Side-chain choices in a nanobody against the mannitol repressor

We start with a 124-residue nanobody that has no settled way of sitting on its target, the mannitol repressor protein from Erwiniaceae. Every structure and binding effect described here is computed, and none has been measured.

The target sequence is: MDREIFQQLFGSTSVANAIISSSESVDDIGVVLRMHLVTESFLEAFICSALGSAEVFSTDSDDRVVLKLNYHSKLGLAYKLGLPLPAYRAFEKLNGMRNKLAHRIEHDFITDSTLDSLTSQIRNIDVGITHPLEEEQAEFFHPNGDSRGVFSLTSEETPKRVKLMILVSALIRRSTQVTVGFS

The starting nanobody is: AVQLQASGGGFVQPGGSLRLSCAASGFTISLFSMGWFRQAPGKEREFVSYINWVGSIKNYEDSVKGRFTISRDNSKNTVYLQMNSLRAEDTATYYCAARFLAFTSSVRFKPEYWGQGTQVTVSS

Backbone model:
Amino acid sequence: MDREIFQQLFGSTSVANAIISSSESVDDIGVVLRMHLVTESFLEAFICSALGSAEVFSTDSDDRVVLKLNYHSKLGLAYKLGLPLPAYRAFEKLNGMRNKLAHRIEHDFITDSTLDSLTSQIRNIDVGITHPLEEEQAEFFHPNGDSRGVFSLTSEETPKRVKLMILVSALIRRSTQVTVGFS
Amino acid sequence: AVQLQASGGGFVQPGGSLRLSCAASGFTISLFSMGWFRQAPGKEREFVSYINWVGSIKNYEDSVKGRFTISRDNSKNTVYLQMNSLRAEDTATYYCAARFLAFTSSVRFKPEYWGQGTQVTVSS
């Protein structure tokens, strides 16, 4: 895994701004869409890091060949390149959530069942015992830096969209630690 | 190995200024939220300042707000704490700390990596 390629692609300001913008969202749809995009950016950076090429998904330049893979195909490739099975299953759940928005079948886009499934899979990503998943929190900030509040993953008062953000953060962090290796 | 090297501490008179540096090795800070903590003799370690991994959010403990400024330079793999208008109660060992991709952690977060600290002494 090429750590510098991963950091170049996933450490971008645009990825961070998408996460911060999600913290200001008051609706489930916006959070699901933004978190899906963030996880797709992770999958692309992961694939590029595994292949040693930052240009795999580039659409810039006079390149006559542009590789276009959908989320599911990127996820399958990432798994074949070393993404752990629990991480694969968690990304798969997130892709399923996004696809339900396209069908407009449900009003309840983030369910306890889905959050429980994500929690179970993310817990199984073996990163050791430094931070139990149940202790994860989200803190949001006003532009002046003052806290807007702290939300715990296990609290009944934490909105489901915030629990999803906590879980996606944990998924990406754990997936990176066990593959790219920032330890 | 992941290491954080804090430096720039020293002796300063009240009202003076110091700039602390935290240089990272074994990883690049671009995907890490960074923070400063301090511990005075006989007290528990307390939060001082936090900067998220892109630098768009900075937070401070109330007693240092307006006097301390956290910043990061990813090209130098270094985080800074500019300390102005120093007071005797700022005397402490200052620790640099890091957490990978902590975009939703508390400002009084649980860092994954710690530096060894640098001493700041404010005395007339």

Residues are numbered sequentially along each chain, without an antibody numbering scheme. Each trial mutates the best design so far, which we call the baseline, and is judged against it.

Trial 1. We begin in the binder's CDR3 with T104->P, and the variant is expected to be a stronger binder. With threonine, the nanobody cannot be placed reliably. With proline it takes up a defined position, and P104 rests against A138, on a strand of the target. Proline restricts the backbone and offers a small nonpolar ring, so it may both shape the loop and suit the surface beneath it. This variant becomes the baseline.

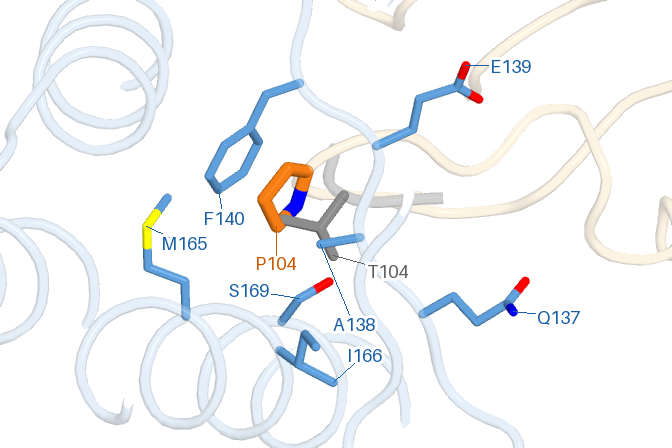
T104->P, with the old side chain in gray, the new one in orange, and target residues including A138, F140 and M165 in blue. These views use one predicted model apiece and draw its polar contacts as dashes; the text goes by what most predictions agree on, which may be fewer bonds.

Trial 2. At the same position we try P104->S, which underperforms in silico. Where proline lay against the target's A138, serine leaves us without a dependable model of the complex. Serine resembles the original threonine in carrying a hydroxyl and leaving the backbone freer, which supports the idea that this spot favors a rigid, nonpolar residue. We keep proline.

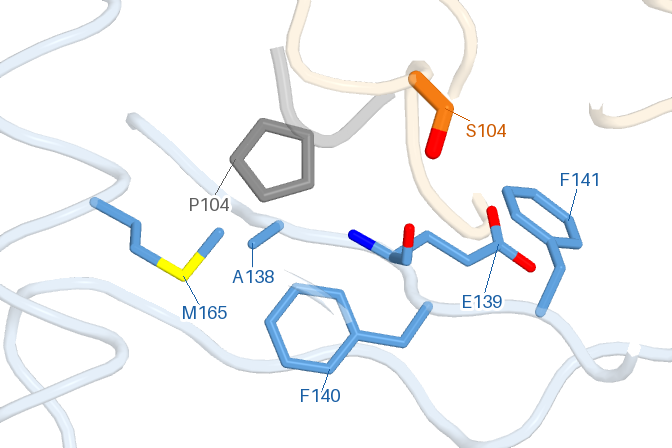
P104->S, with the variant laid onto the earlier design's pose, beside target residues A138, F140 and M165.

Trial 3. Next come R99->K and S106->A, both in CDR3, and predicted binding is essentially unchanged. The binder's R99 forms a salt bridge with the target's E136, while lying near the positive charge of the target's R173. Lysine loses the bridge and keeps that like-charged neighbor. At binder position 106, serine only grazes the target's Q137 and E139, and alanine is just as lightly engaged with Q137, A138 and M165. Either both mutations matter little or their effects cancel. Neither is carried forward.

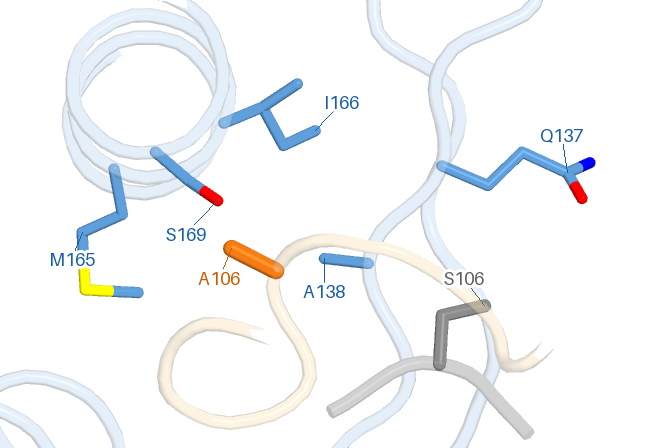
S106->A, with the old binder laid onto the new pose, near target residues Q137, A138 and M165.

Trial 4. Now we pair L31->H in CDR1 with E112->T in CDR3, and the result is expected to be a weaker binder. In the baseline, L31 lies on a helical patch of the target formed by F6, Q7, F10 and G11, while E112 just reaches the target's R173 and Q177. The variant has no reliable placement, so we can reason only from the old contacts. A more polar histidine may suit the phenylalanines less well than leucine does, and threonine removes a negative charge near an arginine. Either could contribute, and the baseline stands.

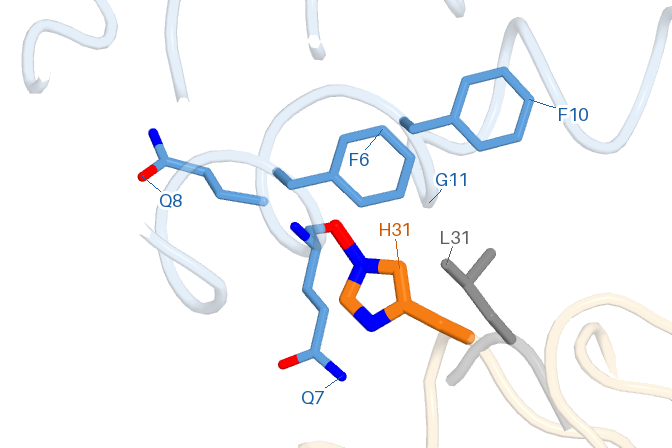
L31->H beside target residues F6, Q7, F10 and G11.

Trial 5. The CDR3 mutations F103->Y and R108->L together underperform in silico. Beforehand, the binder's F103 nestles against the target's I19, M165 and S169, with a backbone hydrogen bond to S169, and the binder's R108 forms a salt bridge with the target's E139. Afterward, the nanobody's position is uncertain. Tyrosine brings a hydroxyl to largely nonpolar surroundings, and leucine cannot make a salt bridge, but we cannot separate these possible costs. Both mutations are dropped.

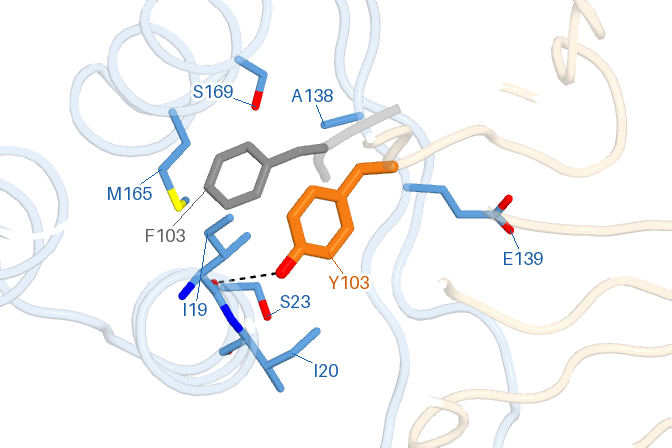
F103->Y among target residues including I19, S23, M165 and S169.

Trial 6. Staying in CDR3, we make L101->F and A102->S, a combination that outperforms the baseline in silico. The binder's L101 already contacts the target's F10, I172 and R173. Phenylalanine keeps those partners and extends to I19 and S169. Next door, A102 has no consistent partner, and serine merely brushes the target's S169 and R173. The interface also shifts elsewhere. The binder's F100 gains a backbone hydrogen bond to the target's R173, and its V107 settles on the target's E139 and V150. Meanwhile, the binder's Y50 leaves the target's F141, and its K65 and R108 lose their salt bridges to the target's D146 and E139. Better filling of the space between helices by the larger ring is a plausible explanation, although neither mutation is tested alone. Both join the baseline.

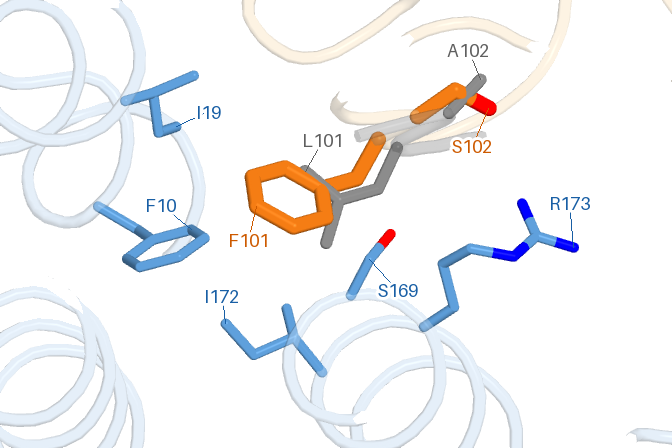
L101->F and A102->S with target residues F10, I19, S169, I172 and R173.

Trial 7. With P104->D and Y113->W, both in CDR3, the design is expected to be a much weaker binder. The baseline's P104 now sits against the target's A138, F140 and M165, and its Y113 leans on the target's F182. No trustworthy arrangement emerges for the variant. Aspartate would put a charge on a nonpolar patch and release proline's backbone constraint, a reading that fits the poorer showing of serine and threonine here. The bulkier tryptophan may add a cost of its own. We retain neither.

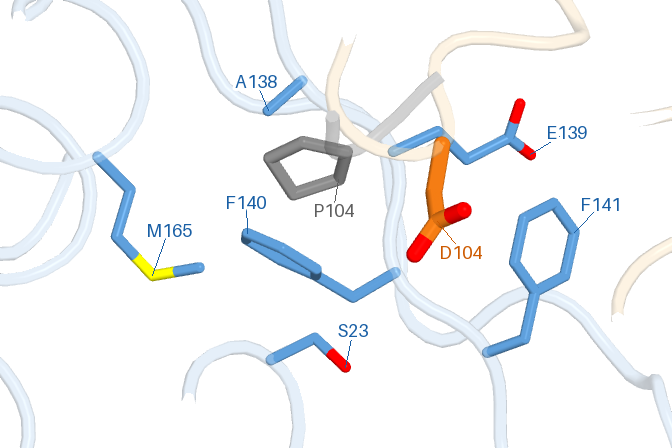
P104->D near target residues A138, F140, F141 and M165.

Trial 8. We combine V54->L in CDR2 with F103->Y in CDR3, and the pair underperforms by a wide margin in silico. The binder's V54 had fitted against A16 and I20 on a target helix, and its F103 against the target's I19, M35, M165 and S169. The mutated nanobody cannot be positioned with confidence. Both side chains grow, so crowding is possible at either site. Tyrosine at 103 has now appeared in two unfavorable variants, which makes it suspect, though each had a second mutation. The baseline is unchanged.

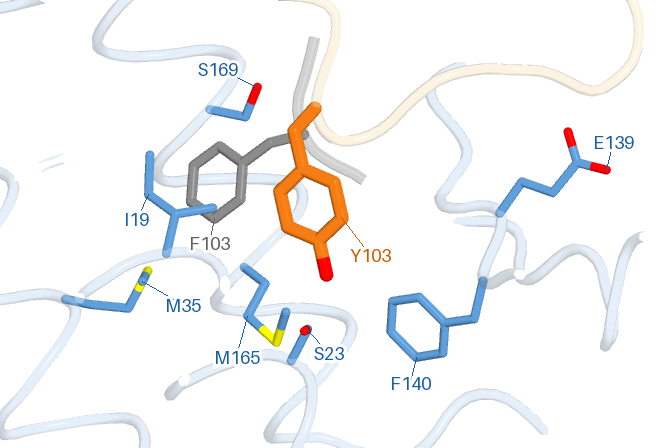
F103->Y with target residues including I19, M35, M165 and S169.

Trial 9. Here the mutations are F27->L in CDR1 and E112->D in CDR3, and we get a design that is expected to be a stronger binder. Binder position 27 is peripheral: phenylalanine skims the target's Q7 and F182, and leucine skims only F182. The binder's E112 by now forms a salt bridge with the target's R173, and the shorter aspartate preserves it while also resting against F182. Farther away, the binder's N59 gains a hydrogen bond to the backbone of the target's G145, its K65 regains the salt bridge with D146, and its V2 moves from the target's F182 to S183. The smaller side chains may let the nanobody seat itself better, but the gain belongs to the pair. Both are carried forward.

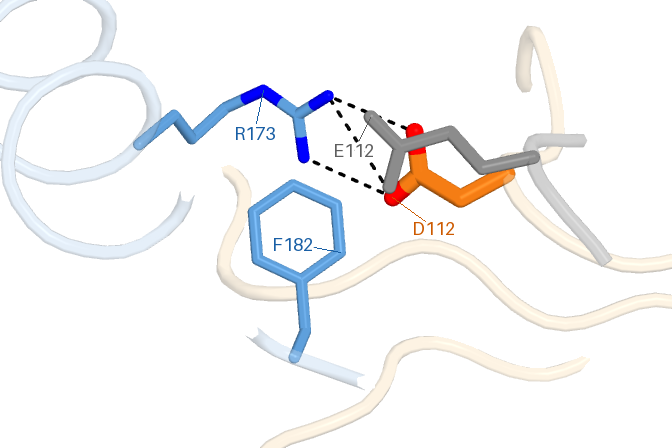
E112->D beside target residues R173 and F182.

Trial 10. Back in the middle of CDR3, F101->M with S102->N underperforms in silico. Methionine holds on to the target's F10 and I172 but gives up the ring's contacts with I19, S169 and R173. Asparagine finds no steady partner, where serine lightly touched the target's S169. The binder's V54 also comes away from the target's I20, and its D112 from F182. Methionine, like leucine before it, is hydrophobic but covers less of this site, suggesting that the broad ring matters. We stay with F101 and S102.

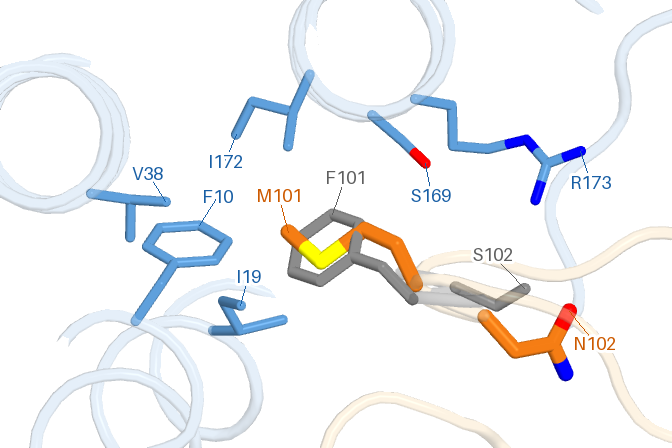
F101->M and S102->N among target residues including F10, I19, S169, I172 and R173.

Trial 11. The next variant carries F101->Y and Y113->E in CDR3 and is expected to be a weaker binder. Tyrosine at 101 still meets the target's F10, I19 and I172, but no longer S169 or R173. Glutamate at 113 trades aromatic packing against the target's F182 for a hydrogen bond to S183. The binder's V54, F103 and V107 also lose their respective contacts with the target's A16, M35 and E139. The added hydroxyl may displace the ring at 101, or the lost ring at 113 may loosen the edge of the interface. Neither mutation is kept.

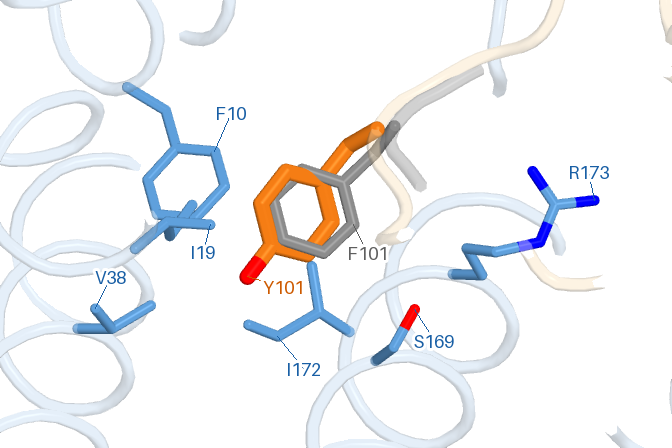
F101->Y with target residues including F10, I19, V38 and I172.

Trial 12. A single CDR3 mutation, F100->E, underperforms heavily in silico. The binder's F100 lies among the target's F6, R173, T176 and F182, and makes a backbone hydrogen bond to R173. With glutamate, no convincing complex remains. An acid might seem a natural partner for that arginine, but the ring spans helical residues and the target's C-terminal loop, and glutamate probably cannot replace so much nonpolar surface. F100 stays.

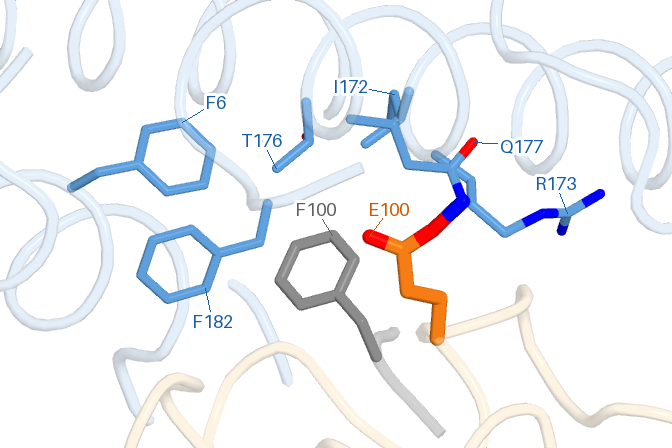
F100->E among target residues including F6, R173, T176 and F182.

Trial 13. Putting L31->H in CDR1 together with R99->Q in CDR3 gives what is expected to be a far weaker binder. Histidine remains on the target's Q7 and F10 but loses G11. Glutamine removes the like charge beside the target's R173, yet scarcely reaches that residue, which the baseline's R99 now lies against. CDR3 also rearranges. Its P104 leaves the target's A138 and F140 for I19, its S105 hydrogen bonds to the target's S23, and its S106 pairs backbone to backbone with the target's E139. In CDR2, V54 loses the target's I20. The new hydrogen bonds apparently do not repay the disturbed packing, though we cannot say which mutation is responsible. We discard both.

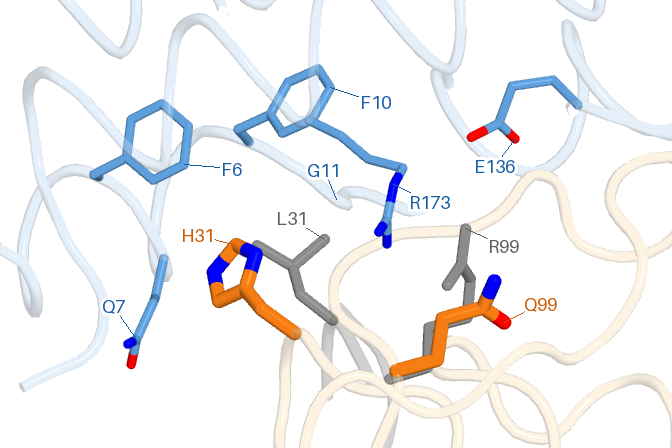
L31->H and R99->Q with target residues including Q7, F10, G11, E136 and R173.

Trial 14. We return to binder position 100 with F100->Q, and this greatly underperforms the baseline in silico. Glutamine makes only glancing contact with the target's R173, Q177 and F182, and both the ring's packing and the backbone hydrogen bond are gone. The binder's L31 and Y50 pick up the target's F182 and F141, but its V2, R99 and V107 lose their packing against S183, R173 and E139. Since a neutral replacement fares poorly just as glutamate does, loss of the large hydrophobic ring is a likelier cause than charge alone. We again keep phenylalanine.

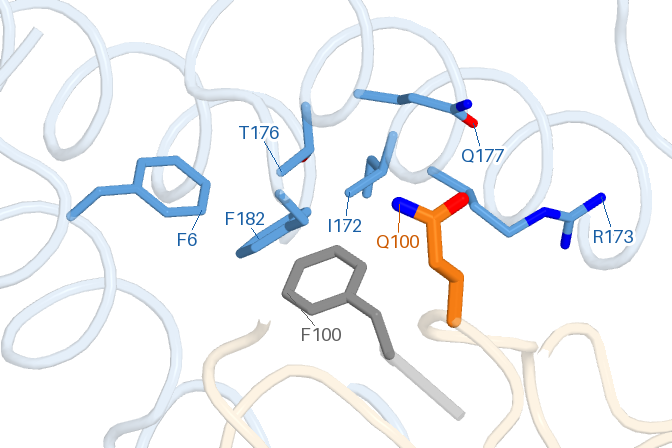
F100->Q near target residues F6, R173, Q177 and F182.

Trial 15. Reversing a CDR3 charge with R99->E is expected to make a much weaker binder. On charge alone, we might prefer glutamate beside the target's R173. In the model, however, it hardly touches R173 and forms no salt bridge, whereas arginine packs against it. The binder's N59 also loses its hydrogen bond to the target's G145. Lysine was tolerated on an earlier baseline, while the glutamine and glutamate variants fall far behind, so a long, positive side chain seems preferred. The contacts do not fully explain a drop this large. R99 remains.

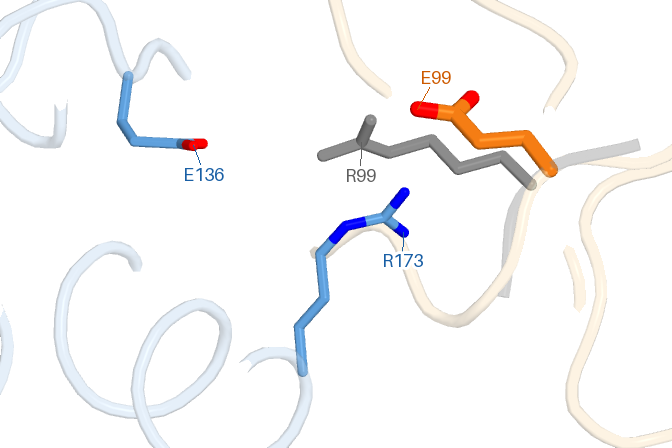
R99->E with target residues E136 and R173.

The best design overall is the one from trial 9, which carries F27->L, L101->F, A102->S, T104->P and E112->D. It is expected to be a far stronger binder than the start, and its interface is predicted with moderate confidence.

Its sequence is: AVQLQASGGGFVQPGGSLRLSCAASGLTISLFSMGWFRQAPGKEREFVSYINWVGSIKNYEDSVKGRFTISRDNSKNTVYLQMNSLRAEDTATYYCAARFFSFPSSVRFKPDYWGQGTQVTVSS

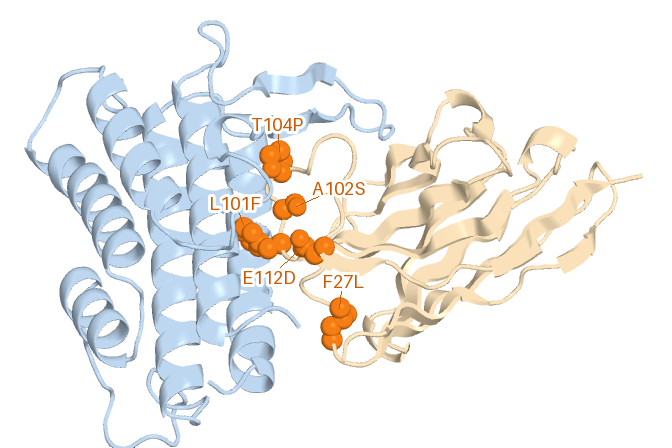
The whole final complex, with the target in pale blue, the binder in pale orange, and the side chains that differ from the start as orange spheres.

So what does this target want from a binder? The predictions favor a hydrophobic CDR3 core, with phenylalanines at 100, 101 and 103 against the target's helices and a rigid, nonpolar proline at 104 against the strand bearing A138 and F140. Just before that core, they favor a long, positive residue at 99, despite the target's nearby R173. The evidence is most direct for binder positions 99, 100 and 104, where single mutations isolate the effect.

Around the core, the favored design places nonpolar L31 and V54 on the target's N-terminal helical surface, a short acid at 112 against the target's R173, and an aromatic Y113 on the target's F182. These preferences, like those at 101 and 103, come from paired mutations and are less certain.

The predictions argue against polar or charged replacements at binder positions 100 and 104, and against an acid at 99. More tentatively, they disfavor glutamine at 99, histidine at 31, tyrosine at 101 or 103, and leucine or methionine at 101. Across these variants, they favor preserving close nonpolar packing over trading it for a hydrogen bond or a seemingly complementary charge.